# A minibinder for a Pseudomonadota peroxiredoxin

Target peroxiredoxin sequence: MLVFFRFAGCPACNIAIPYYQRNLQPTLHDWGVPLVAVSPQVPERLGEIKSRHGLTLEVASDKDNALGRRFGILYEFDEPSRQASLANGPGIGAVTGTGTWELPQPAVIVIGRDRHVHFAEVSPDWLVRTEADPLLEAVRTLLEAAAPPAVRAVR

Starting binder sequence: GYIEIDVFVPEDDAPKVDPKLKRVSALSFKDGDDSYLKRTTVDKNGEEKIEITKLKREKFFLEIVN

Computed backbone of the complex, before any changes:
């Protein structure tokens, strides 16, 4: 399971990523399903969200938005948003090291063993996140469908 | 270290997400020897739009942070 987020300094991300660690990681670990939180932020600064919250889930940098662009989850800041960002810091292009105004929308993507996307949800409304229980249900259904059809005799 | 993501993705760069959309969801499927992504967008009025894109298998490398 991949959980895309914007960057370590994002207030909404600092709520969402710890929520996913508490509510997804124990179950996904027991199922042998990797959980990775992904951001285009430069790797030198991205680790700050891990240390700030004592996170144990994997966090990884998507350099140049390479994966997010191909999944079609990127958005670009409009001019008012760019001006607001520059008033409060160095701009998103410095955060990602890309010089662009692109970030991934918050998204959850479940990739099966067949290398296909079995579940993907992007919520552009920052007040709405994908909840943990529906995600665990989607993963459980995928794992059950991939199970061999053979009857298991348990002795 | 790195995480390898070996996955079917759209052949071309996808359009950017309109922030005014309510939701975007997607599922991949097979048709013969080809793979496709069905992308469903829902606008603020609840109107759905469906786009189907051909997929190709690619590898991506994500840098793990500590």
């Amino acid at each position: 399971m991949l959980v895309f987020f914007r960057f370590a300094g994002c207030p909404a991300c600092n709520i969402a990523i710890p929520y996913y660690q508490r509510n997804l990681q124990p179950t996904l670990h027991d199922w042998g399903v990797p959980l990775v939180a992904v951001s285009p932020q430069v790797p030198e600064r991205l680790g700050e969200i891990k240390s700030r919250h004592g996170l144990t889930l994997e966090v990884a940098s998507d350099k140049d938005n390479a994966l997010g662009r191909r999944f079609g989850i990127l958005y670009e800041f409009d001019e008012p948003s760019r001006q607001a960002s520059l008033a409060n810091g160095p701009g998103i292009g410095a955060v990602t090291g890309t010089g662009t105004w692109e970030l991934p929308q918050p998204a959850v993507i479940v990739i099966g063993r067949d290398r296909h996307v079995h579940f993907a949800e992007v919520s552009p409304d920052w007040l709405v996140r994908t909840e943990a229980d529906p995600l665990l249900e989607a993963v459980r259904t995928l794992l059950e469908a991939a199970a061999p059809p053979a009857v298991r005799a348990v002795r | 270290g790195y995480i390898e993501i070996d996955v079917f993705v759209p052949e071309d760069d996808a359009p950017k997400v309109d922030p005014k959309l309510k939701r975007v969801s997607a599922l991949s499927f097979k048709d013969g020897d080809d793979s496709y992504l069905k992308r469903t967008t829902v606008d603020k009025n609840g109107e759905e739009k469906i786009e189907i894109t051909k997929l190709k298998r690619e590898k991506f490398f994500l840098e793990i942070v500590n």

All structures here are computed, and the effect of each swap is inferred from those predictions rather than measured.

## The first strand and the loops

The binder swap Asp6Asn gives a design that is predicted to bind more weakly. Both side chains rest against target Arg115 from the binder's first strand. They are nearly the same size, but asparagine is neutral, so the likely cost is the lost attraction to the positive arginine. The starting design remains the parent sequence.

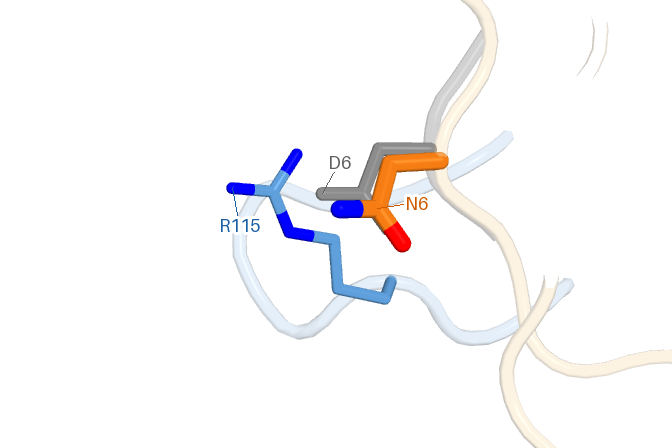
Asp6Asn beside target Arg115, with the old side chain in gray, the new one in orange and target residues in blue. Here and below, any dashes link polar atoms that lie close in one sampled model; the discussion ignores those that don't recur across predictions.

With Asn66Thr, predicted affinity is about the same, and the swap is not kept. At the binder's C-terminus, asparagine only grazes target Gly47 and Lys50, and threonine grazes just Lys50. There seems to be little interaction here to gain or lose.

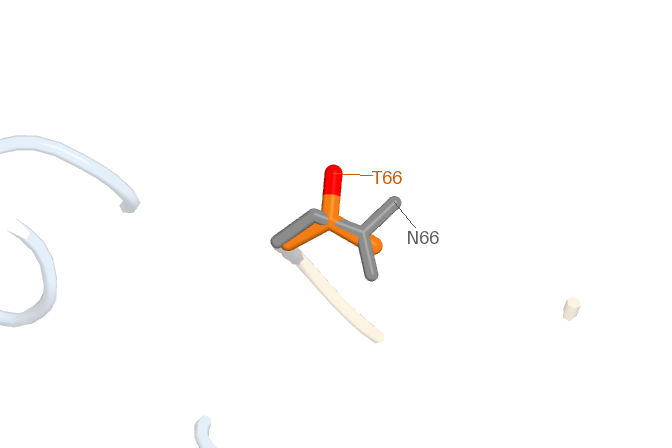
Asn66Thr, with no target residue near enough to draw.

Lys16Met has essentially no predicted effect and is set aside. In the loop after the binder's first strand, lysine forms salt bridges with target Glu76 and Glu102, but also sits near the positive Arg69. Methionine gives up both the attraction and the repulsion while still lying against target Leu74, Tyr75 and Glu102. These changes may offset one another.

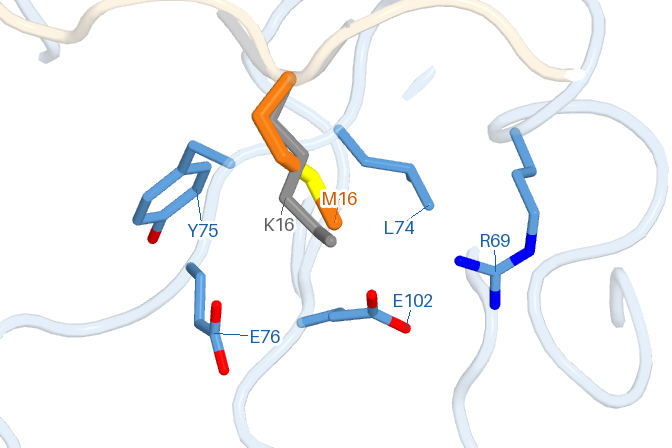
Lys16Met among target Arg69, Leu74, Tyr75, Glu76 and Glu102.

## The fourth strand and its neighbors

The Phe60Tyr design is predicted to bind about as tightly as the parent sequence, which stays. On the binder's fourth strand, either ring covers Ala66, Leu67 and Arg70 of a target helix. The tyrosine hydroxyl adds a hydrogen bond to Arg70, perhaps worth little because water can satisfy the same groups.

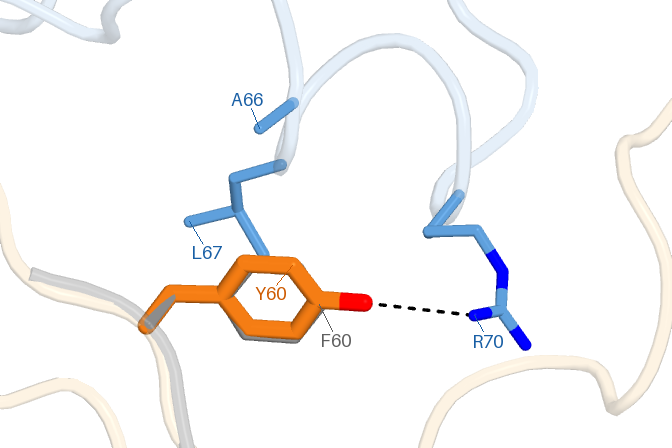
Phe60Tyr against target Ala66, Leu67 and Arg70.

Together, Val7Tyr, Ala14Asp and Glu63Tyr make a poorer predicted binder, and all are dropped. Binder Tyr7 keeps valine's contacts with target Phe71 and Ile111 and also reaches Arg115. Binder Asp14, where alanine hardly met the target, forms a salt bridge with Arg69 but approaches the negative Glu102. Binder Tyr63 retains the backbone hydrogen bond to target Ser61, while its side chain trades Pro43 for target Lys63. Crowding at position 7 or repulsion at 14 could contribute, but no swap can be singled out.

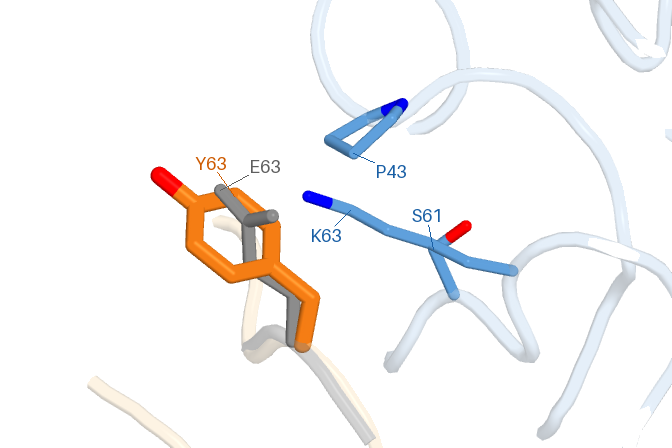
Glu63Tyr near target Pro43, Ser61 and Lys63.

Predicted affinity holds roughly steady with Phe60Asp, which is not adopted. The small acidic side chain still touches target Leu67 and replaces the ring's other contacts with a salt bridge to Arg70. Binder Pro10 loses its backbone hydrogen bond to that arginine. Taken with the tyrosine result, this suggests that position 60 can meet the helix through either an aromatic surface or an opposite charge.

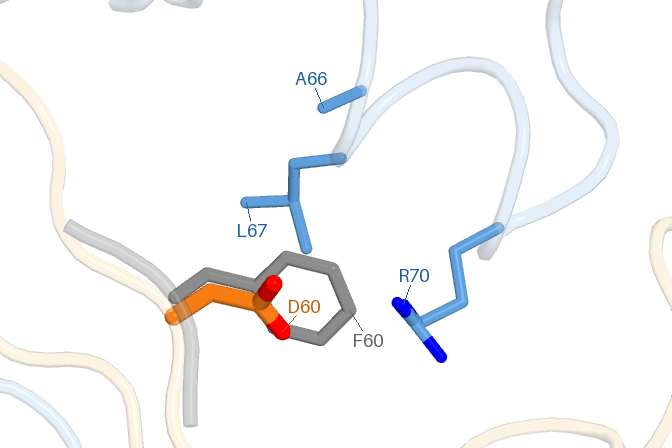
Phe60Asp beside target Ala66, Leu67 and Arg70.

## The second and third strands

The Ala26Met design is predicted to bind more tightly and becomes the parent sequence. Position 26, on the binder's second strand, pairs with target Ala120 through backbone hydrogen bonding. Methionine preserves this and adds side-chain contact with Ala120, in a hydrophobic area that includes target Phe71 and Ile109. A long, flexible, nonpolar side chain plausibly fills space that alanine leaves open. Elsewhere, binder Ala14 and Arg39 gain hydrogen bonds to the backbones of target Arg69 and Phe71, respectively.

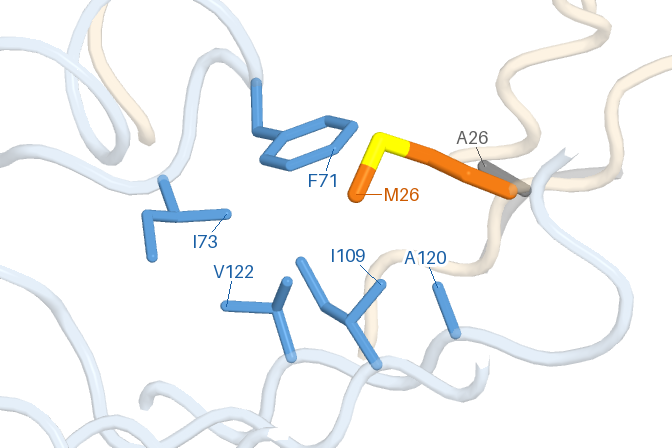
Ala26Met near target Phe71, Ile73, Ile109, Ala120 and Val122.

Thr40Ile leaves predicted affinity much as it was and is not carried forward. Neither residue at this position on the binder's third strand makes lasting contact with the target, so the added hydrophobic surface apparently has nothing to bury against.

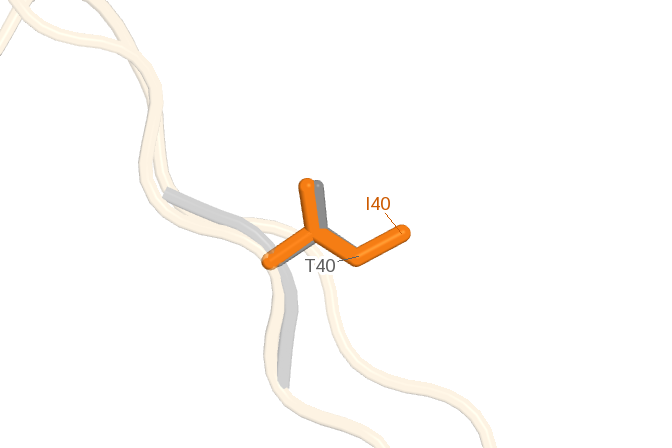
Thr40Ile, with no target residue within drawing range.

For the combination of Phe8Met, Arg23Lys and Leu62Tyr, the predicted effect is negative, and the parent sequence stands. Binder Met8 keeps the backbone pairing with target Arg115 and the contacts with Arg115 and His116. Binder Lys23 lies against target Glu121, as arginine did, and adds a salt bridge. Binder Tyr62 keeps leucine's contacts with target Val38 and Asp62, hydrogen-bonds to that aspartate, and reaches Ala60 and Leu67. These apparent gains do not explain the decline, and its source is unresolved.

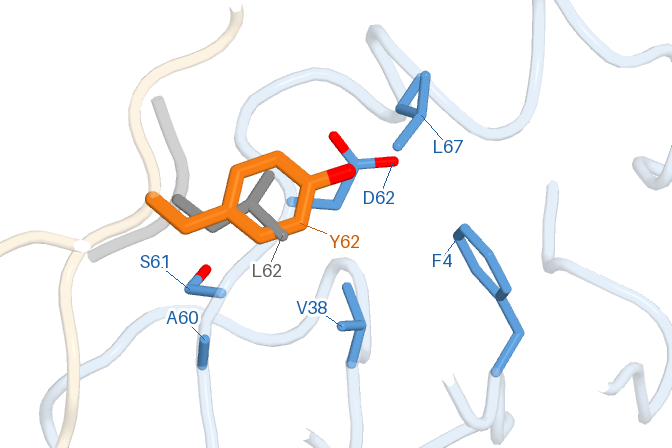
Leu62Tyr among target Phe4, Val38, Ala60, Ser61, Asp62 and Leu67.

Predicted affinity decreases with Arg39Tyr, so arginine stays. From the binder's third strand, arginine hydrogen-bonds to the backbones of target Phe71 and Gly72, where a helix ends. Tyrosine bonds to Phe71 and leans against it but loses Gly72, and binder Ala14 loses its backbone bond to target Arg69. A long, positive side chain with several hydrogen-bond donors probably suits the exposed carbonyls at a helix end better than a single hydroxyl does.

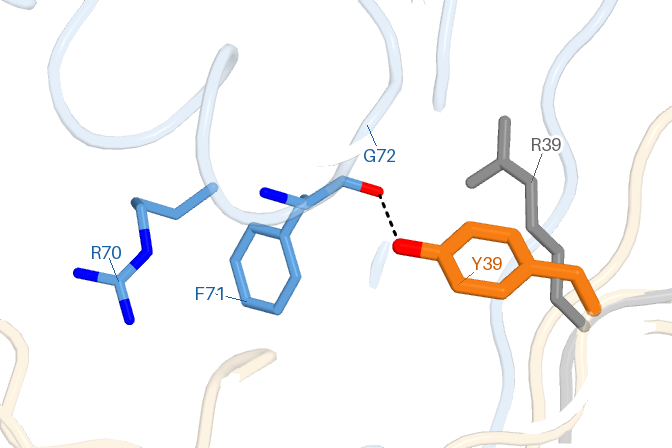
Arg39Tyr beside target Arg70, Phe71 and Gly72.

## The long loop and the paired strands

Ala14Leu is about neutral for predicted binding and is left behind. This binder loop residue exchanges its backbone hydrogen bond with target Arg69 for contact with Gly72. Binder Glu11 and Arg39 also lose hydrogen bonds, to target Arg70 and Phe71. The added nonpolar contact may compensate, or these bonds may simply contribute little.

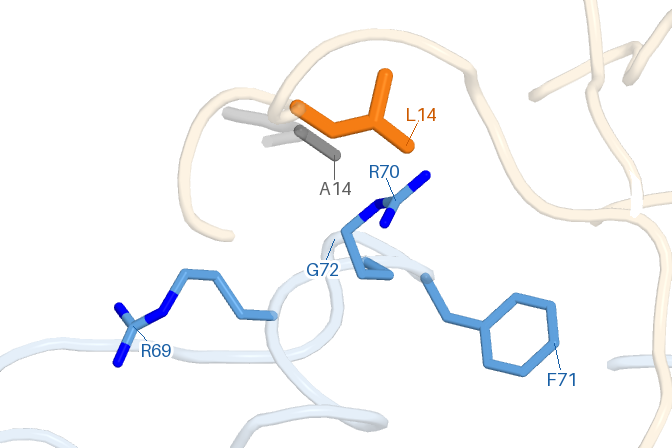
Ala14Leu near target Arg69, Arg70, Phe71 and Gly72.

A design carrying Met26Glu, Thr53Asn and Glu63Pro is predicted to bind more weakly and is discarded. Binder Glu26 retains both the backbone bonding and the contact with target Ala120, but brings a charge into hydrophobic surroundings. Binder position 53 stays clear of the target with either residue. Binder Pro63 keeps the contact with target Pro43 and a backbone bond to Ser61, and adds contact with target Lys63. Burying glutamate is a plausible penalty, although proline could also strain the fourth strand, and the two effects cannot be separated.

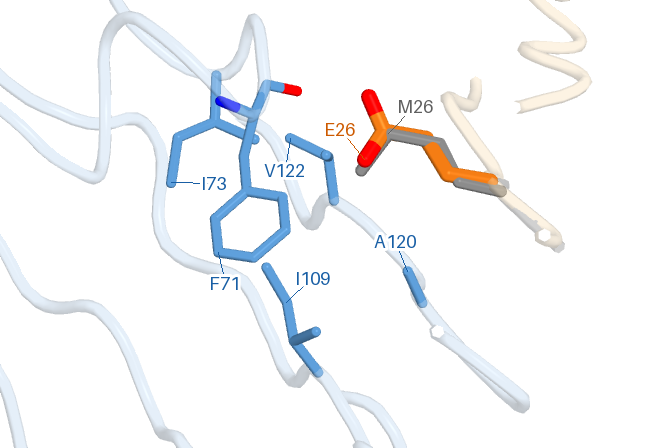
Met26Glu near target Phe71, Ile73, Ile109, Ala120 and Val122.

Combining Glu11Arg, Met26Gly and Phe29Tyr lowers predicted affinity, and none is retained. Binder residue 11 still bonds through its backbone to target Arg70, and residue 29 still only brushes His116. Binder Gly26 keeps its backbone pairing with target Ala120 but has no side chain to set against it. Binder Lys30 also loses contact with target His116, and Ser35 loses its hydrogen bond there. An emptied space at position 26 would fit the earlier benefit of methionine, though the other swaps may share responsibility.

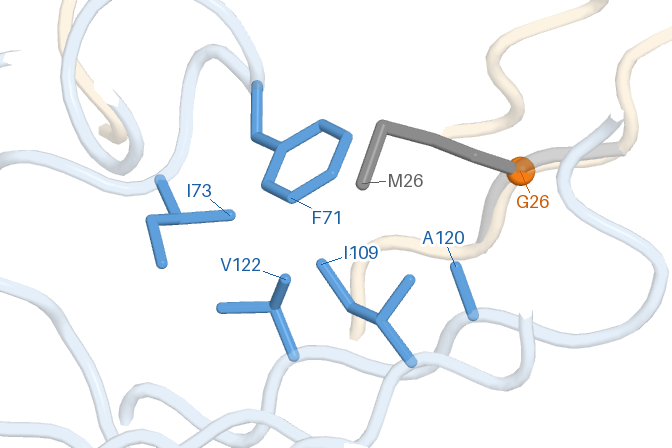
Met26Gly near target Phe71, Ile73, Ile109, Ala120 and Val122.

## The chain ends and the surface around His116

Ile3Leu, Ser35Asn and Asn66Tyr together leave predicted binding about level, so the parent sequence is unchanged. Binder Leu3 stays on target Val36 but lets go of Arg152 and Ala153 in the target's tail. Binder Asn35 touches and hydrogen-bonds to target His116, just as serine does. Binder Tyr66, despite its size, only skims target Gly47 and Lys50. The conservative swaps at 3 and 35 appear to preserve the contacts that matter.

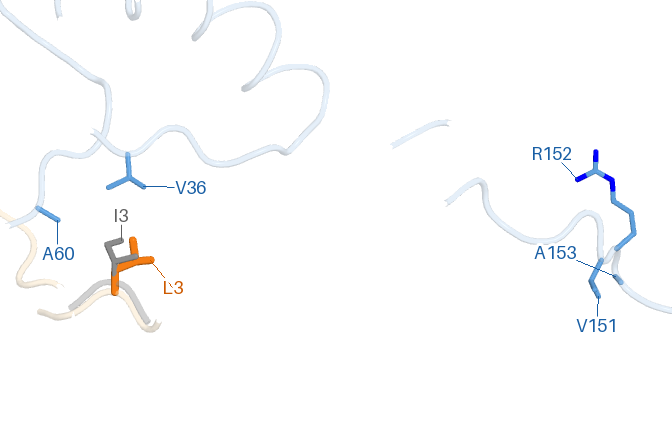
Ile3Leu near target Val36, Ala60, Val151, Arg152 and Ala153.

The design with Lys16Ser, Val17Ile and Arg39Ser is a poorer predicted binder and is not kept. Binder Ser16 loses the salt bridges to target Glu76 and Glu102 and touches only Tyr75. Binder Ile17 keeps its backbone pairing with target Leu74 and its contact with Ile73, but trades Gln105 for Gly72. Binder Ser39 no longer reaches the helix end, and Ser35 parts from target His116. Since replacing Arg39 alone was unfavorable, its loss is a reasonable suspect, though this design does not isolate it.

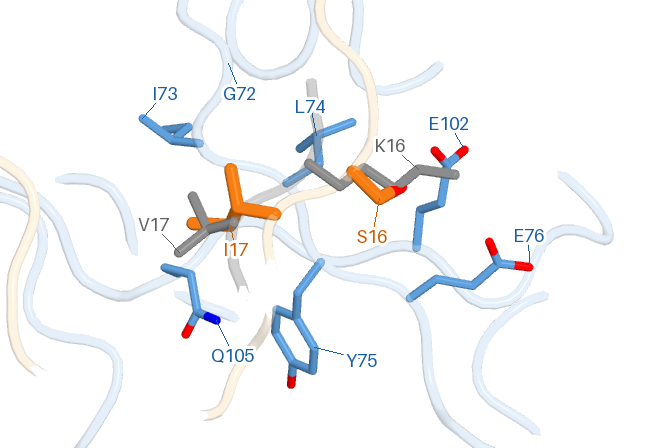
Val17Ile and Lys16Ser along target residues Gly72 to Glu76, with Glu102 and Gln105.

Predicted affinity increases with Pro15Lys, Ser28Ala and Lys56Ile, and this design becomes the parent sequence. Binder Lys15 remains peripheral, glancing off target Arg69 as well as the Gly72 that proline brushed. Binder Ala28 loses serine's side-chain hydrogen bond to target Val117 but keeps the backbone pairing and the contacts with His116 and Val117. Binder Ile56 removes a positive charge from beside target Arg70. Elsewhere, binder Lys30 gains a salt bridge to target Asp114, and Val17 reaches target Val122. Relief of repulsion and a nonpolar fit at position 28 are both plausible, but the credit belongs to the set.

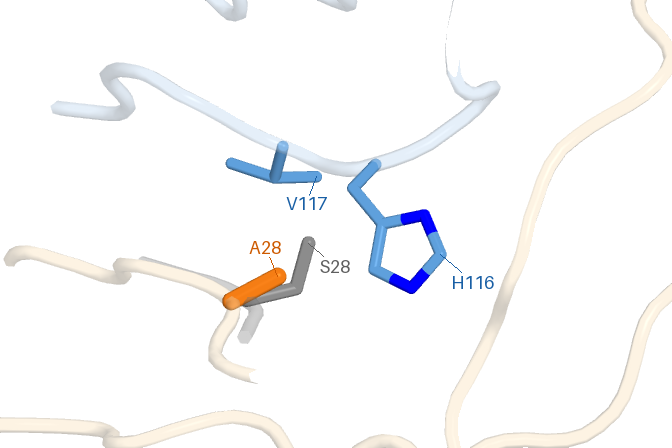
Ser28Ala against target His116 and Val117.

Asn66Asp makes no appreciable difference to predicted affinity and is not taken up. Aspartate might seem a natural partner for target Lys50, but like asparagine it hardly reaches Lys50 or Gly47, and no salt bridge forms. The binder's terminus is probably too loosely held to exploit the charge.

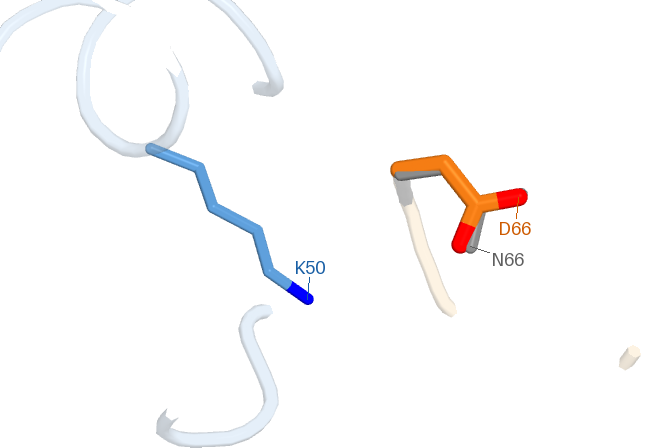
Asn66Asp near target Lys50.

With Leu27Val, the design is predicted to bind about as well as the parent sequence, which is retained. On the binder's second strand, leucine rests on target His118, whereas the shorter valine only grazes Val117 and His118. That side-chain contact seems to contribute little.

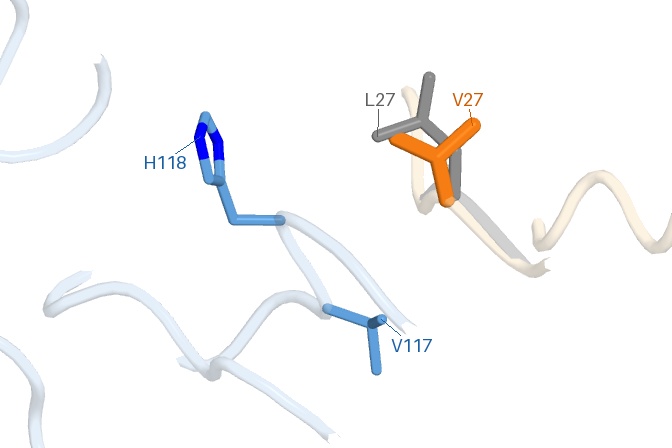
Leu27Val beside target Val117 and His118.

## What the target wants from a binder

The best design carries Pro15Lys, Ala26Met, Ser28Ala and Lys56Ile. It has a confidently modelled interface and is predicted to bind far more tightly than the starting design.

Final binder sequence: GYIEIDVFVPEDDAKKVDPKLKRVSMLAFKDGDDSYLKRTTVDKNGEEKIEITKLIREKFFLEIVN

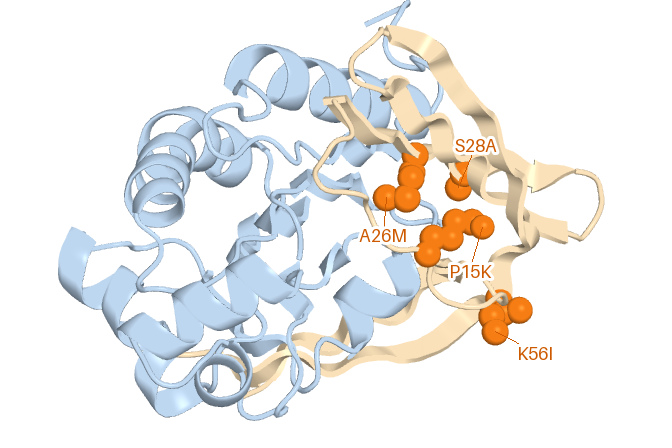
The final complex, with the target in pale blue, the binder in pale orange and side chains that differ from the start as orange spheres.

The predictions favor a binder built on backbone pairing. Binder residues 24, 26 and 28 pair with target Val122, Ala120 and Val117. Binder residues 8 and 17 pair with target Arg115 and Leu74, and 63 and 65 with Ser61 and Val59. Nonpolar side chains support this framework: binder Val7 meets target Phe71 and Ile111, Val17 meets Ile73, and Leu62 meets Val38 and Leu67.

The clearest predicted side-chain preferences are a long nonpolar residue such as methionine at binder position 26, arginine at 39 for the helix end, and aspartate at 6, which forms a salt bridge with target Arg115 in the final model. Alanine at 28 and an uncharged residue at 56 are favored as part of a set with Lys15. Position 60 accepts an aromatic ring or an acid beside target Arg70, while 16, 27, 40 and 66 tolerate the single swaps tried.

The predictions argue against neutralizing Asp6 or replacing Arg39 and, less directly, against glycine or a negative charge at 26. They also give little reason to add polar contacts for their own sake, since several new hydrogen bonds and salt bridges come with no predicted gain.